Target, a thioesterase-like family protein from Leptospira: MNSQNLDLTHIEPIVLWSESDYRGQIHFPDSILVQTEFRTITNARYKIIQKLIRKSDSRVVCNSNSFCILFDSNRNRPWKQSVSLRAV

Starting design, a 91-residue minibinder: SESVTKTFEINLALLNPKYVSDGRGKVEYALFFAQEVKLDFNGDGLKPEVSEERIERIAKRVAKALKEEGQKVDTEVIKKMVRQVLEQAAQ

Structure prediction before any mutation:
Amino acid sequence: MNSQNLDLTHIEPIVLWSESDYRGQIHFPDSILVQTEFRTITNARYKIIQKLIRKSDSRVVCNSNSFCILFDSNRNRPWKQSVSLRAV
Amino acid sequence: SESVTKTFEINLALLNPKYVSDGRGKVEYALFFAQEVKLDFNGDGLKPEVSEERIERIAKRVAKALKEEGQKVDTEVIKKMVRQVLEQAAQ
């Protein structure tokens, strides 16, 4: 339990804006590697940058950009604290 | 600002061919799936935990996005894919 961050179960992400650029296709059998960069901006605001890579030849088949906020559903407002980027 | 990068694999072999038939549709499916997995905060920051409740929640959002795109939805396939990704992310 993280007592310093209190109750985080009511913190929900909201996508304010996103765009995608499709560059290719994929056919069975194959896999897509999803490389995701999670970048804080300020306060509860962050950007998600995703690159979808066809595993068979390491080519990018999609790029995606999303701008998000963390929303406190209990208080009906953006979450007050900075987004932590403590990784895995 | 800070950033972190994480890579996970979506194995498309679990899809029934008639469910997602073309190569562009498969990429769109993977993108919707990846977005729903990353947008699901469960109260412990960015580190996902694997639970049936979380799997069901993500699968519902993916299924909704697919239905809105006119795609057929197989919930059990979606749940399997979600579980595989969350297990990778939990490592």
């Amino acid at each position: 339990m993280n007592s310093q961050n209190l109750d985080l179960t009511h913190i929900e992400p909201i996508v304010l804006w996103s765009e995608s650029d499709y560059r290719g296709q994929i056919h069975f059998p194959d896999s897509i590697l999803v490389q995701t960069e999670f970048r804080t901006i300020t306060n509860a605001r962050y950007k998600i940058i995703q690159k979808l890579i066809r595993k068979s030849d390491s080519r990018v088949v999609c790029n995606s950009n999303s701008f998000c906020i963390l929303f406190d559903s209990n208080r009906n407002r953006p979450w007050k604290q900075s987004v932590s980027l403590r990784a895995v | 600002s800070e950033s972190v990068t994480k890579t996970f694999e979506i194995n498309l072999a679990l899809l029934n061919p008639k469910y997602v038939s073309d190569g562009r549709g498969k990429v769109e499916y993977a993108l919707f799936f990846a977005q729903e997995v990353k947008l699901d905060f469960n109260g412990d920051g960015l580190k996902p935990e694997v639970s049936e409740e979380r799997i069901e929640r993500i699968a519902k959002r993916v299924a909704k996005a697919l239905k809105e795109e006119g795609q057929k939805v197989d919930t059990e396939v979606i749940k399997k894919m979600v579980r595989q990704v969350l297990e990778q992310a939990a490592q």

The site lay mostly on the target's strands, including the stretch from Ser31 to Thr40 and a surface bearing Tyr22, Tyr46, Ile48, Leu52 and Leu70. It also took in the target loop from Gly24 to Asp30. All structures and effects on binding described here were computed, not measured.

## Mutant 1: G43V

The starting design was the first template, the design to which swaps were applied and compared. It could not be placed reliably on the target, so its helix residue Gly43 had no assignable partners. With G43V, predicted affinity stayed level and the template was kept. The valine found no consistent contact.

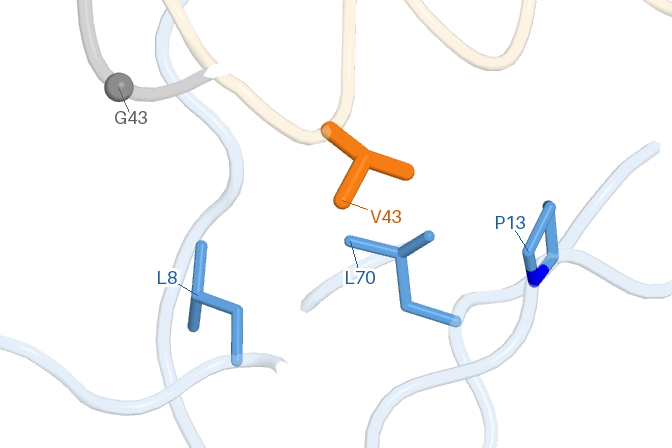
G43V near target Leu8, Pro13 and Leu70, with the old binder overlaid on the new pose (old side chain gray, new orange, target blue). In every panel, a dashed line is a polar contact in that particular model; some don't hold up in repeat predictions, and the text doesn't count them.

## Mutant 2: F8L

F8L shrank Phe8, on the binder's first strand, whose contacts were likewise unknown. The modelled interaction was essentially unchanged, and the swap was dropped. The binder's placement remained uncertain, leaving nothing to interpret.

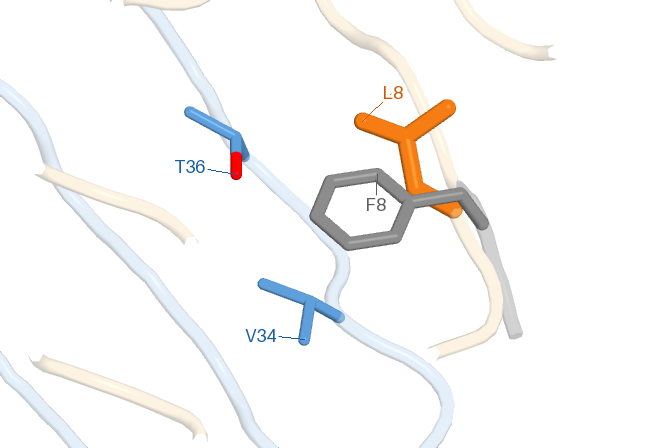
F8L beside target Val34 and Thr36.

## Mutant 3: K38A

K38A removed a long, charged side chain from the first helix of the still unplaced binder. Predicted affinity rose sharply, and this mutant became the template. Binder Ala38 nestled against target Phe38 and Ile48 in a now well-defined complex. A methyl group probably suited this hydrophobic spot, where lysine would have needed more room and paid to bury its charge.

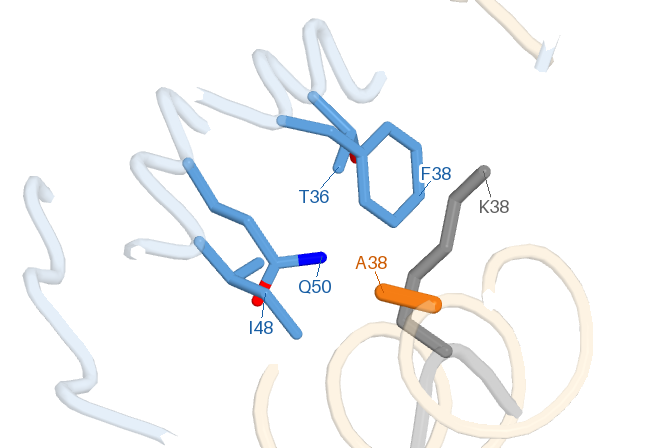
K38A among target Thr36, Phe38, Ile48 and Gln50.

## Mutant 4: V4A, K6V, E28I, A38K

V4A and K6V altered binder strand residues whose backbones hydrogen-bonded to target Phe38 and Thr36, respectively. In the helix, E28I replaced a glutamate lying against target Tyr22, and A38K replaced the alanine on target Phe38 and Ile48.

The modelled interaction got much weaker, and all four swaps were discarded. The binder no longer had a reliable placement. Its restored Lys38 was the likeliest cause, given mutant 3, although the other swaps could have contributed.

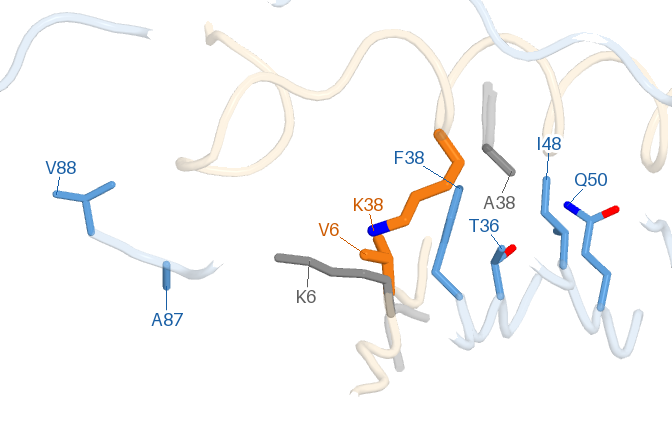
A38K and K6V with target Thr36, Phe38, Ile48 and Val88.

## Mutant 5: N42L

N42L changed a binder helix asparagine that touched target Phe38 and Tyr46 and hydrogen-bonded to the latter. A large rise in predicted affinity made this the new template.

Binder Leu42 gave up the hydrogen bond but kept both neighbours and also reached target Ile48 and Leu70. Filling this hydrophobic patch was probably worth more than the polar bond. Elsewhere, binder Glu2 and Val4 met target Leu85, and Glu2 bonded to the backbone of target Arg86, while binder Ser3 stopped packing against target Glu37.

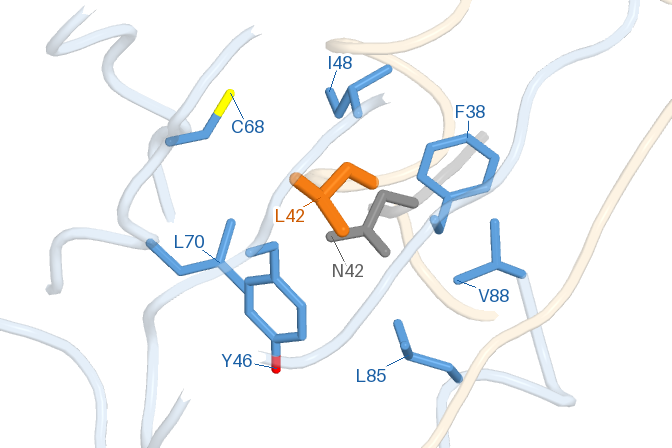
N42L among target Phe38, Tyr46, Ile48 and Leu70.

## Mutant 6: V4A, A13E, V27I, D44S

Before these swaps, binder Val4 paired with the backbone of target Phe38 and touched Leu85, while the binder's loop residue Ala13 grazed target Phe28 and Asp30. In the binder helix, Asp44 had no stable partner and Val27 lay against target Tyr22, Gln25, Ile26 and Val61.

Predicted affinity held steady, so the template stood. Ala4 kept the valine's contacts, Glu13 met target Pro29, Ile27 traded target Val61 for Cys62, and Ser44 brushed target Leu8. These looked like even exchanges, though opposing effects could have cancelled.

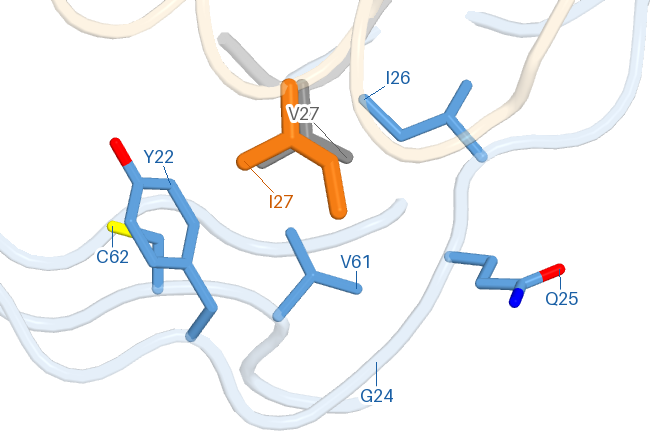
V27I with target Tyr22, Gln25, Ile26, Val61 and Cys62.

## Mutant 7: L46G

L46G stripped the side chain from a binder loop residue resting on target Leu6 and Leu8. The modelled interaction was about as strong as before, and leucine was retained. Glycine only skimmed target Ala87 and Val88, and binder Glu2 lost its bond to target Arg86. These contacts near the target's chain ends apparently mattered little.

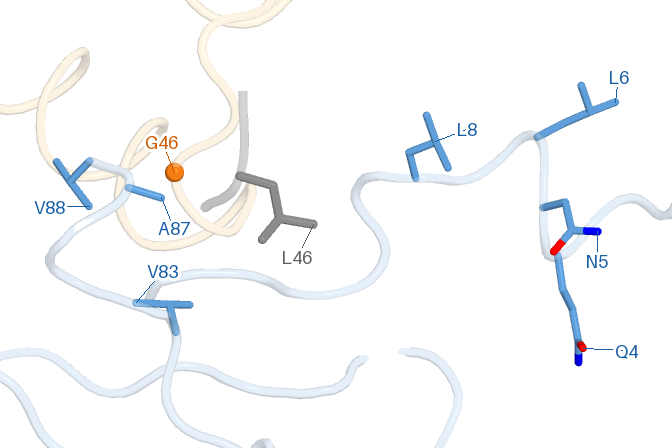
L46G near target Leu6, Leu8, Ala87 and Val88.

## Mutant 8: K6V, K26L, F41L, D44E

Binder Lys6 paired with the backbone of target Thr36, and both touched and hydrogen-bonded to target Val88. Of the binder helix residues swapped, Lys26 lay on target Ile26, Phe41 lay on target Phe38 and Val88, and Asp44 had no regular partner. The modelled interaction got stronger, and all four swaps entered the template.

Val6 preserved the backbone pairing and now leaned on target Phe38, as did Leu41. Leu26 spread across target Ile26, His27 and Phe28, whereas Glu44 hardly reached target Leu8. Binder Asn11 and Ala13 gained hydrogen bonds to target Ser31 and Asp30, respectively. Replacing two lysines with nonpolar residues plausibly improved packing, but no single swap could be credited.

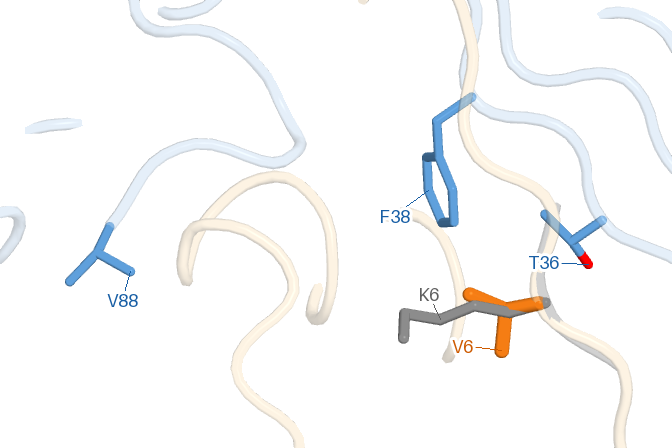
K6V with target Thr36, Phe38 and Val88.

## Mutant 9: L39A

L39A trimmed a binder helix leucine that covered target Pro13 and Val15. Predicted affinity scarcely moved, and the template was kept. Alanine retained only the proline contact, while binder Val4 and Leu42 gained packing elsewhere, which may have offset the loss.

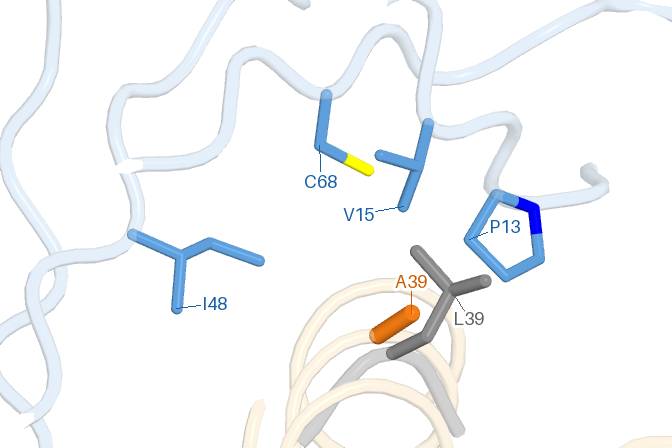
L39A near target Pro13, Val15, Ile48 and Cys68.

## Mutant 10: G23T

G23T added a side chain to a binder loop glycine whose backbone bonded to that of target Ile26. With no real change in the modelled interaction, the swap was set aside. Threonine hydrogen-bonded to target Gln25 and packed along Gln25 to His27, but binder Asp22 lost its hold on target His27 and Phe28. One set of loop contacts seemed to replace another.

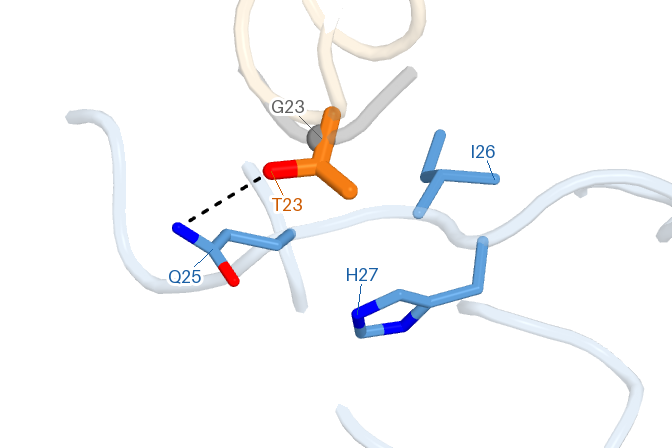
G23T beside target Gln25, Ile26 and His27.

## Mutant 11: V4A

V4A, now alone, shortened the binder strand residue that paired with target Phe38 and touched target Leu85 and Arg86. Predicted affinity was similar, and valine stayed. Alanine kept the backbone bond and the Leu85 contact, suggesting that the main chain mattered more here than side-chain size.

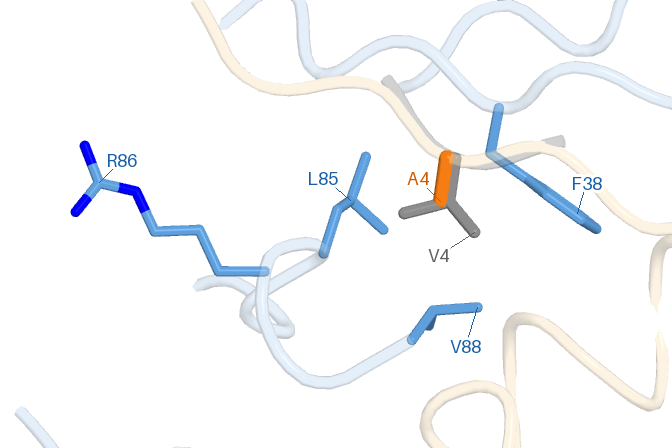
V4A with target Phe38, Leu85 and Arg86.

## Mutant 12: E2Y, A30S, L31I, L39V

Binder Glu2, just before the strand, shared a backbone hydrogen bond with target Thr40. In the binder helix, Ala30 grazed target Ile26, Ile32 and Leu52, Leu31 sat on target Tyr22, Leu52 and Cys62, and Leu39 covered target Pro13 and Val15.

The four swaps left the modelled interaction much the same and were not kept. Tyr2 added packing against target Thr40, Ile31 additionally reached target Ser64, Ser30 remained marginal, and Val39 lost target Val15. Most contacts survived, which probably explained the even result.

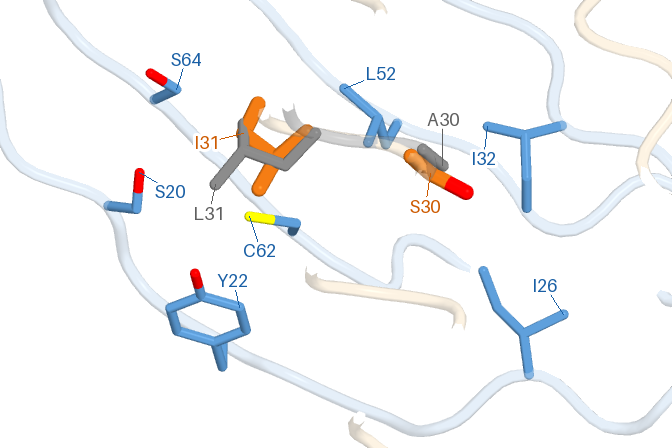
L31I and A30S among target Tyr22, Ile26, Leu52, Cys62 and Ser64.

## Mutant 13: E9I, P17D, L31F, Q35S

On the binder strand, Glu9 touched target Leu33, hydrogen-bonded to target Ser31 and formed a salt bridge with target Lys55. The binder's loop residue Pro17 rested on target Phe28. In its helix, Leu31 met target Tyr22, Leu52 and Cys62, and Gln35 bonded to target Ser64.

Predicted affinity neither rose nor fell appreciably, and the template stood. Ile9 lost the polar bonds but still touched target Leu33 and Lys55, and Asp17 stayed on target Phe28. Phe31 exchanged target Leu52 for Ser20 and Ser64, while Ser35 merely brushed target Gln50. Either the lost polar bonds were worth little or new packing compensated.

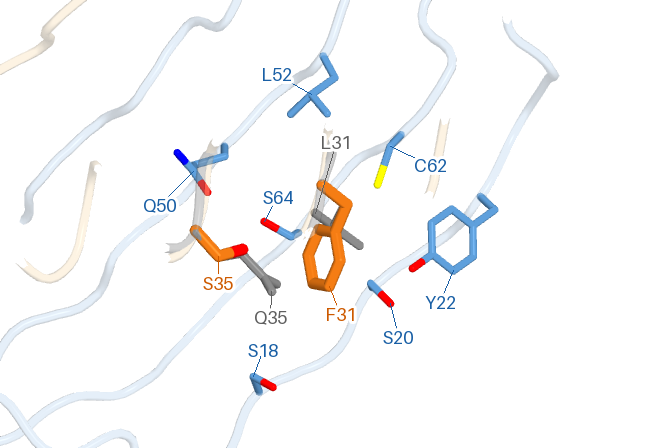
L31F and Q35S with target Ser20, Tyr22, Gln50, Leu52 and Ser64.

## Mutant 14: S1F

S1F enlarged the binder's first residue, which only skimmed target Thr40. The modelled interaction was effectively unaltered, so serine remained. The ring made the same glancing contact, probably because the chain end offered it nowhere to bury itself.

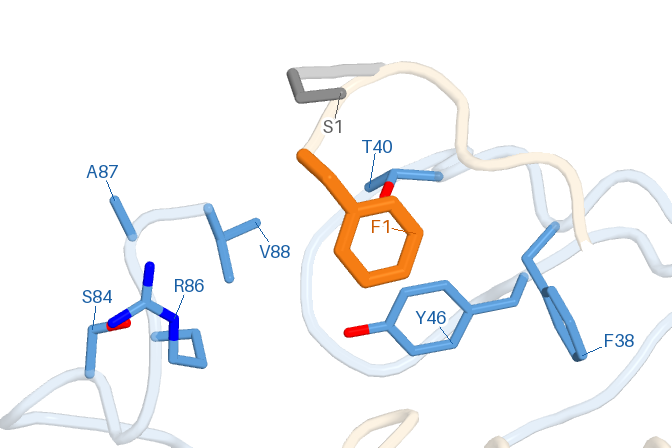
S1F near target Phe38, Thr40 and Tyr46.

## Mutant 15: E9N

E9N neutralised the binder glutamate that lay over target Leu33 and bonded to target Ser31 and Lys55. Predicted affinity remained comparable, and the swap was dropped. Asparagine made only faint contacts, while binder Thr7 picked up target Leu33. As in mutant 13, the salt bridge appeared dispensable, perhaps because water competed for both charges.

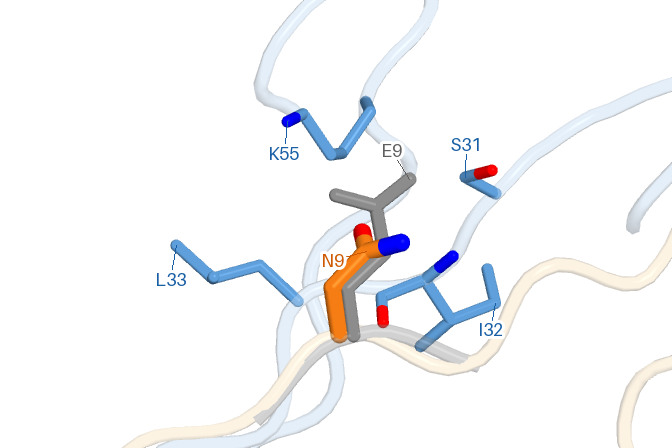
E9N beside target Ser31, Leu33 and Lys55.

## Mutant 16: L46I

In this template, the binder's loop residue Leu46 lay against target Phe38 and Leu85. L46I made no clear difference to the modelled interaction and was not adopted. Isoleucine touched the same pair, suggesting that the position of the branch was unimportant.

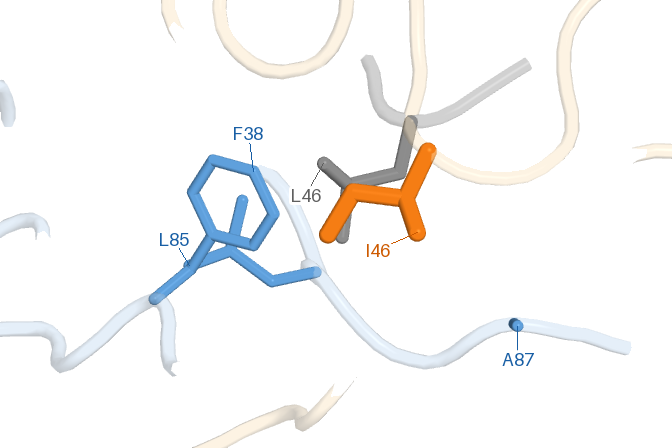
L46I with target Phe38, Leu85 and Ala87.

## Mutant 17: E2I

E2I replaced the binder glutamate whose backbone paired with target Thr40. Predicted affinity stayed where it was, as did the template. Isoleucine kept that bond and added contact with target Leu85, while binder Asn11 lost its bond to target Ser31. Tyrosine had also preserved the pairing, so this position probably worked through its backbone.

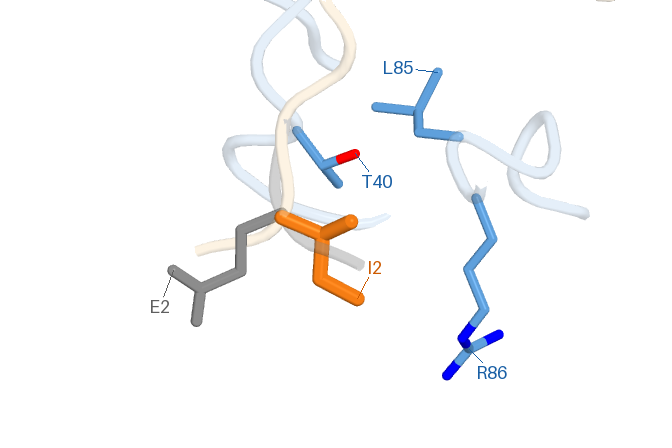
E2I near target Thr40, Leu85 and Arg86.

## The resulting design

Mutant 8 was the best overall, with predicted affinity far above that of the start and a confidently modelled interface. It carried K6V, K26L, K38A, F41L, N42L and D44E.

Its sequence: SESVTVTFEINLALLNPKYVSDGRGLVEYALFFAQEVALDLLGEGLKPEVSEERIERIAKRVAKALKEEGQKVDTEVIKKMVRQVLEQAAQ

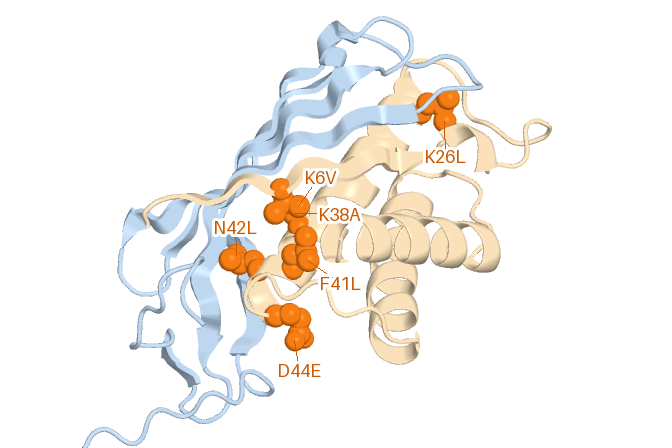
The final complex, with the target pale blue, the binder pale orange and side chains that differ from the start as orange spheres.

The predictions favored a binder that paired a strand with the target's backbone from Asp30 to Thr40 and laid a helix over the hydrophobic patch around target Phe38 and Ile48. The clearest preferences were a small alanine at binder position 38 and a larger, nonpolar leucine at 42, reaching target Tyr46 and Leu70. Aliphatic residues at binder positions 6 and 41, on target Phe38, and at 26, on the target loop, were favored only as a group that included D44E.

Binder positions 2 and 4 accepted different side chains while keeping their backbone bonds, and the swaps tried at 1, 9, 23, 39 and 46 brought no predicted gain. The choices to avoid lay where the helix met the hydrophobic patch: a polar side chain such as asparagine at binder position 42, and a long, charged one such as lysine at 38.